Student: The target is DNA-3-methyladenine glycosylase II: MKPAPTFAGHRRTVRPGSVISFWLPYQPPLHWPSLLGFLAARAITGVETVAAGVYTRSFDLAQGQGIVQVSQARGSRLKVTVVGASARALPGLLARVRRVFDLDAELHKIQAQLSRDPLMAQLINLRPGLRVPRGWDAFEQAMRTVLGQQISVAGAITLAGRLVAGYGQRLPAHVQQWPGLTHVFPRAEAIVDVDLSGLGMPRSRALTLSTLARALLEDPQLLRPERNLEAWVQRLCRLRGIGPWSAHYLALRQMGAADALPLGDVALIKALRLLEGADAQLAQRAQAWSPWRAYAAQHLWASLS

The starting minibinder has 67 residues: MTSKEIAEELARKFRESGFKVRLEQNDKYYYVILDLIYFMAVVKKRDLHGIIVIKEGNLLKFILAKD

A model of the two together, with the target as the first chain:
């Protein structure tokens, strides 16, 4: 059998990288269409795709770069396929998938407690097993949150795509066979000293991105979980350009606080008023949803799809 | 990191992810052995950046040469 032809420059035909698949169990129910739809609407060009029921993204871990694919399988499991990673990356990737897809949630308990509220009972009945998607990476989620201040989801993802195209490392050739996956999300080091206003955002937002990138470089544990949600929020609000909405959204997505809810969120306010009338007040209404306000928020967001 | 430290890190991190893990060794290798009773994996023998991964029955073995 002939080897593949060698081109000038001494390159060989690239073979697919190493592949391993795991099936991760979860306690049913899990509302896969809503999880996948949430991720699809926020997929960054070059970093993420959603196609044929499969979420695919690049990753950039200390132990290497590669591709991970996640889909729902039979028997209350998620199939996780990893391409191009060293074995050392596998435990962290699996733990990250469990966190991102909220697989460890005690959802029966959460849904039972929230269903004491008639609105939540209605929403849960429509989407049983709805979970709160978490951020993939602390730095990435922090950047996404700032980019999403005061603009549409689509606008934020366009800006994130420009950030990736300008400052993301390209994936190794052996993983670039996946359509639409070309880069990893930029590292904080690549952007902390760059004037990002040239990507099409106000100078103040560009400064907030740089401030947050520097804060995370100086304290990699900045977004670590804490017991006291309000103390966590106040600590984040000390950063320039981080207000209560961004801090609560980060608490919900990245810290994983089950009781975080960004009260100033326009979509949450809109959803509540569509469901309970123009006079509904989110701050008062949300008190009934403690200690699961993040799940209540996710149901409200899902009601607008 | 040494091969021992890598093997211990793998074992610890897989345990944190809910796997039942044994750490074994002989004079040449460390073995991080996952019991897949509550998880499933599909792999044929693979070299994942210097760590050989083999599935034998319900066991997934990560094999690291000692340095």
């Amino acid at each position: 059998m002939k080897p593949a032809p060698t081109f000038a420059g001494h390159r060989r035909t690239v073979r697919p990288g190493s592949v391993i698949s795991f099936w991760l169990p979860y306690q049913p129910p899990l509302h896969w269409p809503s999880l996948l739809g949430f991720l699809a609407a926020r997929a960054i060009t070059g970093v993420e795709t959603v196609a044929a029921g499969v979420y695919t993204r690049s990753f950039d871990l200390a132990q290497g770069q590669g591709i991970v694919q996640v889909s729902q399988a039979r028997g209350s499991r998620l199939k996780v396929t990893v391409v191009g990673a060293s074995a050392r990356a596998l435990p962290g990737l699996l733990a990250r998938v469990r966190r991102v897809f909220d697989l460890d949630a005690e959802l029966h308990k959460i849904q039972a407690q929230l269903s004491r509220d008639p609105l939540m009972a209605q929403l849960i009945n429509l989407r049983p097993g709805l979970r709160v998607p978490r951020g993939w990476d602390a730095f990435e989620q922090a950047m996404r949150t700032v980019l999403g201040q005061q603009i549409s989801v689509a606008g934020a993802i366009t800006l994130a795509g420009r950030l990736v195209a300008g400052y993301g490392q390209r994936l190794p050739a052996h993983v670039q066979q996946w359509p639409g996956l070309t880069h990893v999300f930029p590292r904080a080091e690549a952007i902390v000293d760059v004037d990002l206003s040239g990507l099409g955002m106000p100078r103040s937002r560009a400064l907030t991105l740089s401030t947050l990138a520097r804060a995370l470089l100086e304290d990699p544990q900045l977004l670590r979980p804490e017991r006291n949600l309000e103390a966590w929020v106040q600590r984040l609000c000390r950063l320039r350009g981080i207000g209560p909405w961004s801090a609560h959204y980060l608490a919900l997505r990245q810290m994983g606080a089950a009781d975080a809810l960004p009260l100033g969120d326009v979509a949450l306010i809109k959803a509540l008023r569509l469901l309970e009338g123009a006079d509904a007040q989110l701050a008062q209404r949300a008190q009934a949803w403690s200690p699961w306000r993040a799940y209540a928020a996710q149901h409200l967001w899902a009601s607008l799809s | 990191m040494t091969s021992k430290e890598i093997a211990e890190e793998l074992a610890r991190k897989f345990r944190e992810s809910g796997f039942k893990v044994r750490l074994e060794q002989n004079d040449k290798y460390y073995y991080v052995i996952l019991d897949l009773i509550y998880f499933m994996a599909v792999v044929k023998k693979r070299d994942l950046h210097g760590i050989i991964v083999i599935k034998e029955g319900n066991l997934l073995k990560f094999i690291l040469a000692k340095d």

Where do they meet?

Tutor: The binder's first helix lies against a target helix at R88, L90 and P91. A binder loop runs beside the target strand from I20 to P25, making backbone hydrogen bonds, and the binder's strands reach target A87. These complexes are modelled, and every binding outcome is a prediction rather than a measurement. Each trial is compared with the incumbent, the best design so far.

Student: If we make K13Q in the binder, do we lose affinity?

Tutor: Yes, predicted affinity falls. K13, in the first helix, rests against target P91. Glutamine is shorter and uncharged, but the variant has no reliable modelled placement, so the cause is unclear.

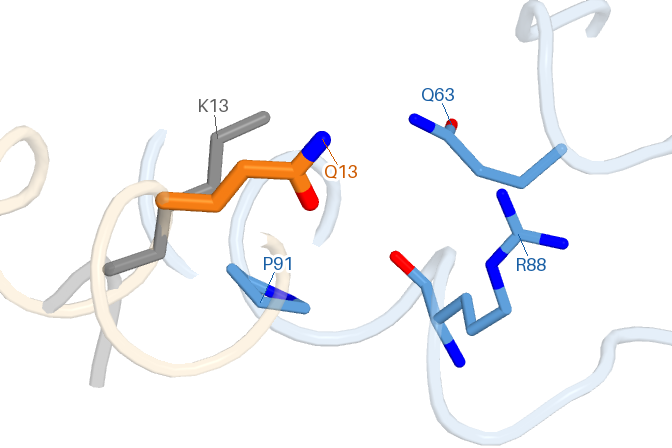
K13Q is shown with the old side chain in gray, the new in orange, and target Q63, R88 and P91 in blue. Only one of the repeated predictions is pictured each time, with dashes for its possible hydrogen bonds; only those that persist from model to model count as bonds in the text.

Student: Does binding get worse or better with L10F?

Tutor: Worse, the predictions suggest. L10, on the same helix, touches target R88 and P91. A rigid ring may be too bulky there, though no dependable complex emerges to confirm it.

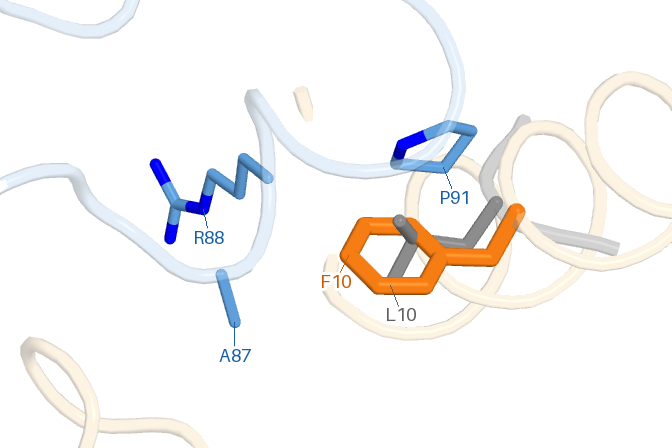
L10F is shown with target A87, R88 and P91.

Student: Does A41T undermine what the incumbent does well?

Tutor: Yes, it undermines predicted binding. In the binder loop, A41 sits against target F22, whereas threonine finds no steady partner. Some new contacts form elsewhere, but binder F39 leaves target L24 and P25, and binder M40 loses its backbone bond to target W23. Perhaps a branched side chain crowds the loop out of place.

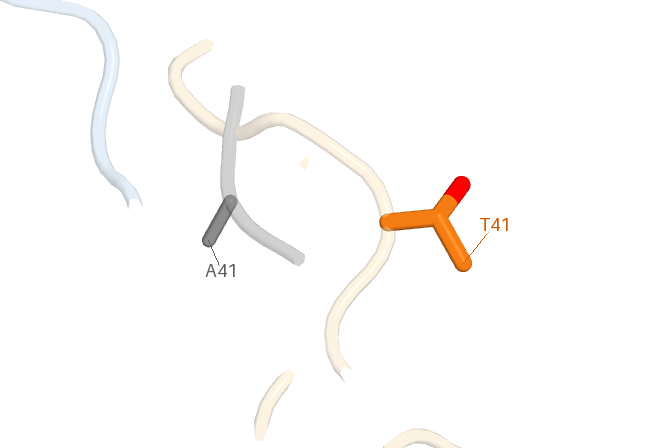
A41T is shown with the old binder laid onto the new pose.

Student: What outcome would you anticipate from S17R?

Tutor: A decline in predicted binding. S17, in the first helix, only grazes target P91 and A95. A long, charged arginine may suit that nonpolar patch poorly, but its placement is too uncertain to tell.

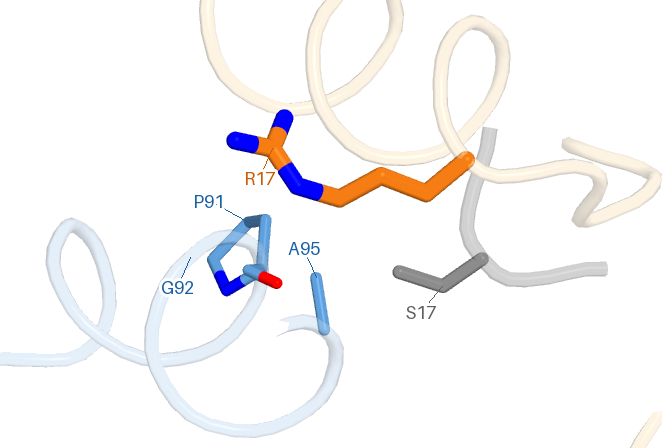
S17R is shown with target P91, G92 and A95.

Student: If we make M40G, do we lose affinity?

Tutor: No, we are predicted to gain it, and M40G joins the incumbent. Glycine gives up methionine's packing against target W23 but keeps the backbone bond. Binder F39 now also bonds to the W23 backbone, and binder K44 to that of target V19. Glycine's flexibility may let the loop follow the strand more closely.

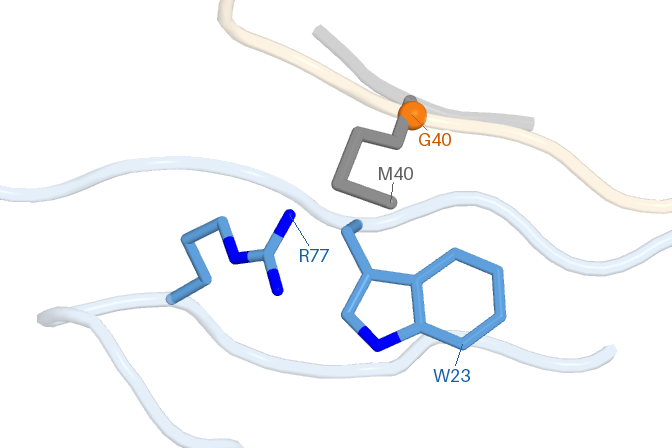
M40G is shown with target W23 and R77.

Student: Is binding worse or better with S17T+G40M+V43W?

Tutor: Most likely worse, as modelled. T17 keeps the hydrogen bond that serine now makes to the target P91 backbone and adds contact with target L94. M40 trades the bond to target W23 for packing against S21 and F22, while W43 touches target I20 as valine does. The binder shifts, and its F39 leaves target L24 and P25. No single mutation can be blamed.

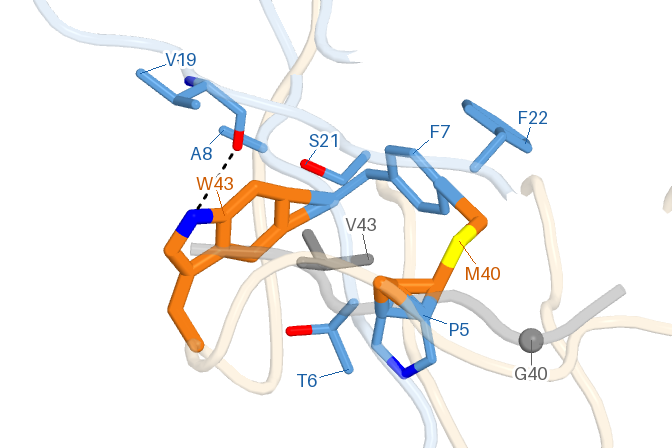
G40M+V43W is shown with target P5, T6, F7, A8, V19, S21 and F22, the old binder laid onto the new pose.

Student: Does V42E undermine the incumbent?

Tutor: No, it is predicted to keep pace, though it is not adopted. Either loop residue bonds to the backbone of target S21 and leans on W23, which may explain the tolerance. Hydrogen bonds from binder S17 to target P91 and binder F39 to target W23 disappear without evident cost.

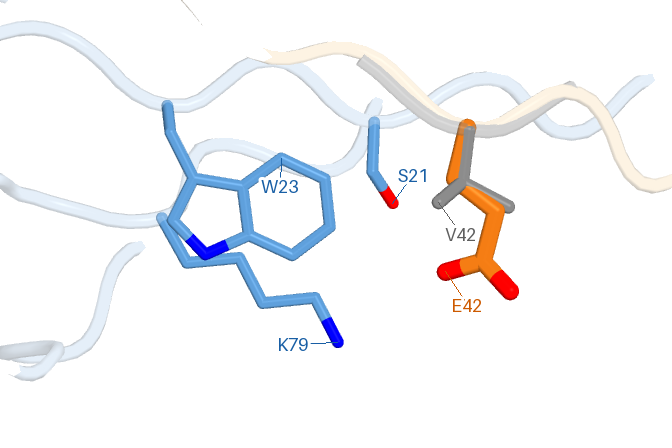
V42E is shown with target S21, W23 and K79.

Student: What would you anticipate if we tried S17V?

Tutor: A large improvement in predicted binding, so S17V is carried forward. Serine's hydrogen bond gives way to packing against target P91, L94 and A95. This patch seems to reward a compact, wholly nonpolar side chain, which would also fit arginine's poor showing. Threonine appears only alongside other mutations, so it offers no clean comparison.

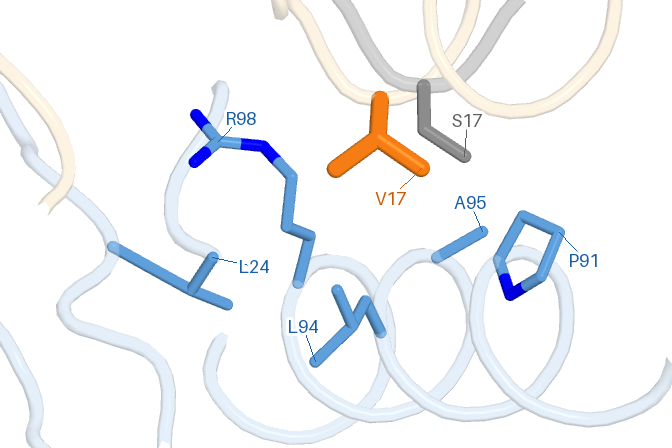
S17V is shown with target L24, P91, L94, A95 and R98.

Student: Do we lose affinity with F39I?

Tutor: Yes, computed affinity falls. F39 covers target L24 and P25 and bonds to the W23 backbone, while isoleucine merely brushes W23. Further along the loop, binder K44 lets go of target V19. The ring's reach and broad face probably help anchor the loop.

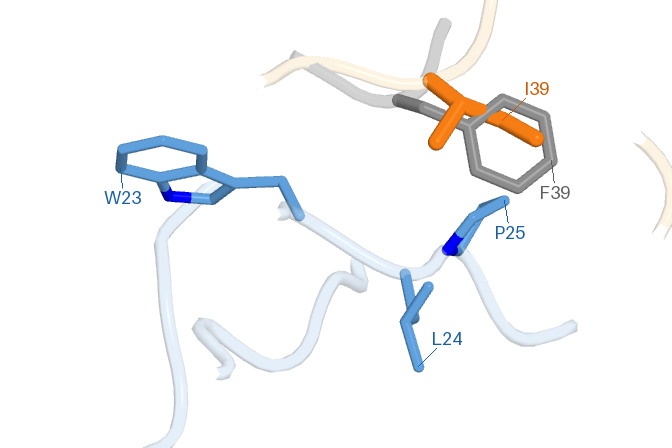
F39I is shown with target W23, L24 and P25.

Student: Can you tell me whether K45R makes binding worse or better?

Tutor: Most likely neither, by prediction, so K45 stays. Lysine in this loop position touches target S18, and arginine also reaches P16, while binder F14 loses contact with target L90. The extra reach brings no clear benefit.

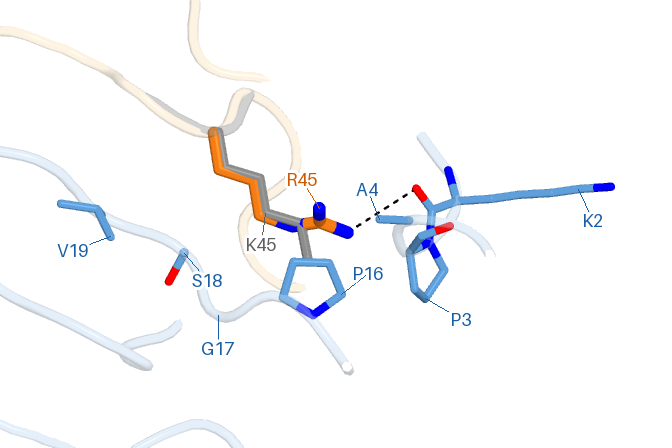
K45R is shown with nearby target residues, including P16, G17, S18 and V19.

Student: Does G40M+A41F+L48F undermine the incumbent's strengths?

Tutor: Yes, predicted binding is far worse. M40 loses the backbone bond to target W23 and meets I20 instead, and position 41 moves from target F22 to S21. On a binder strand, F48 keeps target S18, S86 and A87 but exchanges L90 for I20. Binder F39 also loses its hold on the target strand. The loop appears to slip out of register, though the mutations' effects cannot be separated.

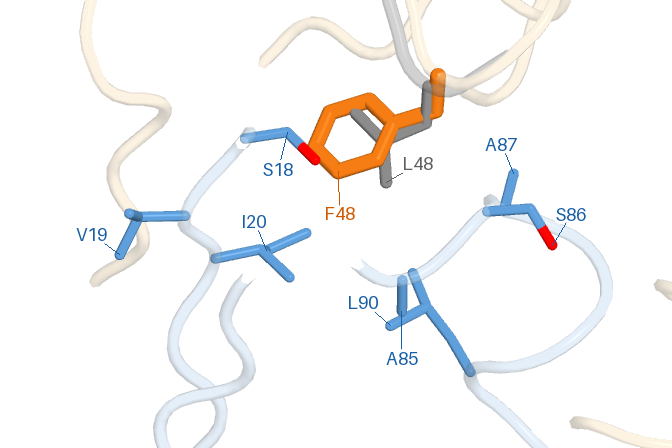
L48F is shown with nearby target residues, including S18, I20, S86, A87 and L90.

Student: What would you expect from A41G?

Tutor: A steep decline in predicted binding. Without alanine's methyl group, position 41 leaves target F22 and scarcely reaches S21. Binder Y38 picks up target R77, but binder F39 loses target W23, L24 and P25. Since threonine also fares worse, the methyl seems to be a close fit that positions the loop.

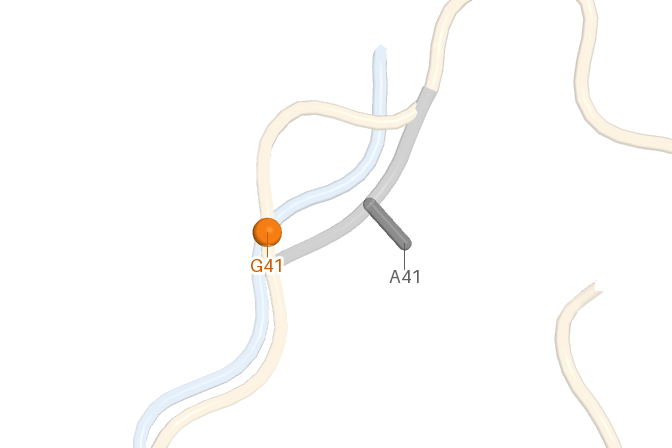
A41G is shown with the old binder overlaid on the new pose.

Student: If we make R46Q, does affinity drop?

Tutor: No, it is predicted to rise, and R46Q is kept. Arginine, on the binder's third strand, has no lasting target contact. Glutamine rests against target S18 and hydrogen bonds to the V19 backbone, while binder K44 and K45 release those residues. The shorter, neutral amide may suit this backbone edge better.

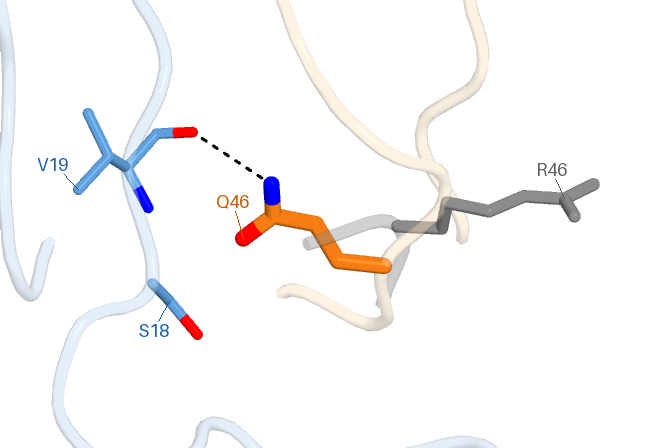
R46Q is shown with target S18 and V19.

Student: Does binding get worse or better with G40T+V42W+F62L?

Tutor: Worse is the prediction. T40 keeps the backbone bond to target W23, adding packing there and a hydrogen bond to target R77. W42 preserves valine's contacts with target S21 and W23. On the binder's fifth strand, F62 lies against target A87 and L90, whereas leucine hardly reaches A87. That lost packing could be the cost, but no variant isolates it.

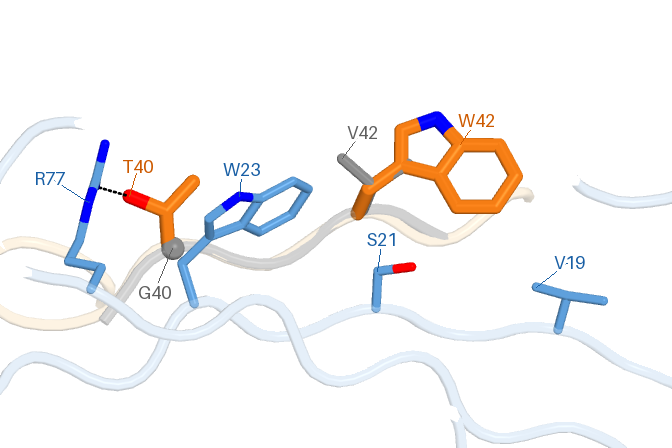
V42W+G40T is shown with target V19, S21, W23 and R77.

Student: Does Y38N+V42E+H49Q undermine what the incumbent does well?

Tutor: No, it is predicted to build on it, and all three loop mutations are kept. N38, like tyrosine, only skims target P25 and R77. E42 retains valine's contacts with target S21 and W23, and Q49 touches target S86 as histidine does. The backbone of binder F39 gains a hydrogen bond to target R77, while binder F14 loses target L90. V42E alone is neutral in an earlier design, but the credit here cannot be assigned.

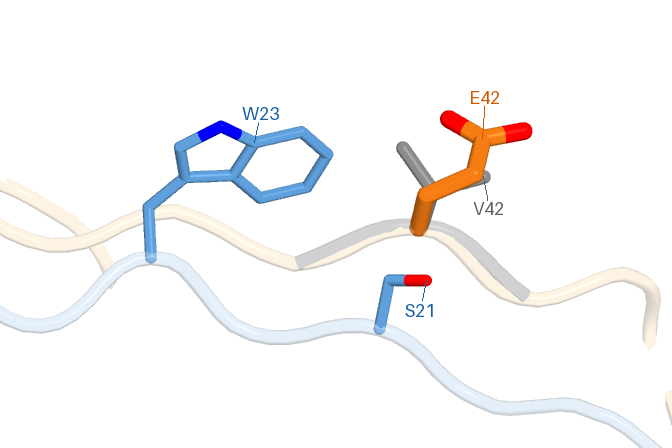
V42E is shown with target S21 and W23.

Student: If you tried A41H, what would you anticipate?

Tutor: A large decline in predicted binding. Histidine loses alanine's contact with target F22 and only brushes S21 and W23. Hydrogen bonds from binder F39 to target R77 and binder E42 to target S21 vanish, although binder F14 regains target L90. There is probably too little room for a ring while the loop stays paired with the strand.

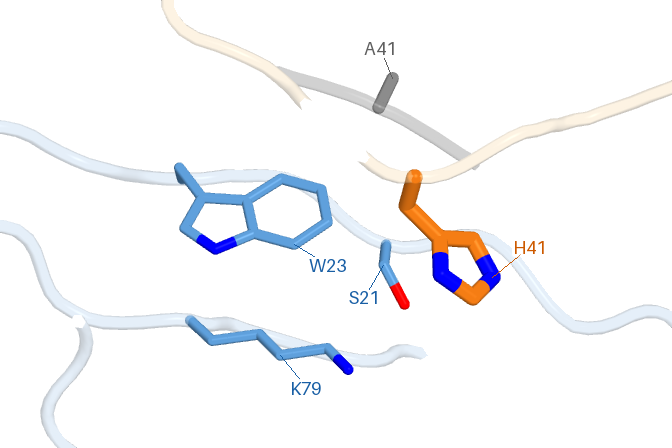
A41H is shown with target S21, W23 and K79, the old binder laid onto the new pose.

Student: Which design ranks best overall?

Tutor: The one carrying S17V+Y38N+M40G+V42E+R46Q+H49Q. It is predicted to bind far better than the start, with a confidently modelled interface. Its sequence is: MTSKEIAEELARKFREVGFKVRLEQNDKYYYVILDLINFGAEVKKQDLQGIIVIKEGNLLKFILAKD

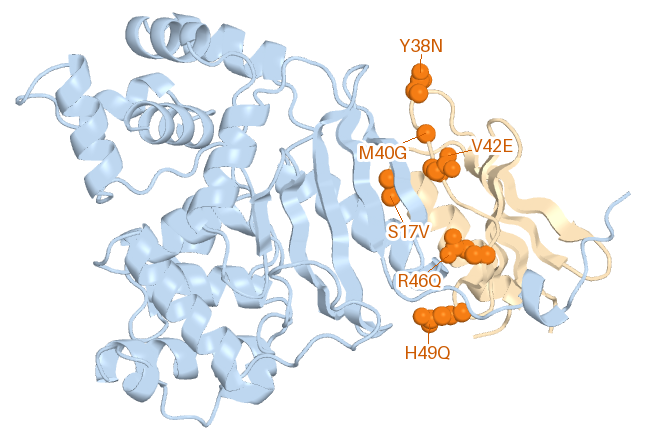
The final complex is shown with the target in pale blue, the binder in pale orange, and side chains that differ from the start as orange spheres.

Student: What does this target want from a binder?

Tutor: Against the target helix, the predictions favor a compact nonpolar residue at binder position 17, with valine covering target P91, L94 and A95. They also favor keeping binder L10 and K13 beside target P91. Binder E9 forms a salt bridge with target R88, and binder F62 covers target A87 and L90, though neither is tested alone.

Along the target strand, they favor backbone pairing supported by well-sized binder side chains: an aromatic ring at 39 over target L24 and P25, glycine at 40 opposite target W23, alanine at 41 against target F22, and glutamine at 46 for the target V19 backbone. Binder position 42 accepts valine or glutamate.

They disfavor arginine at 17, phenylalanine at 10, glutamine at 13 and isoleucine at 39. Above all, they argue for leaving binder A41 alone, since both smaller and larger replacements disturb the loop and weaken predicted binding.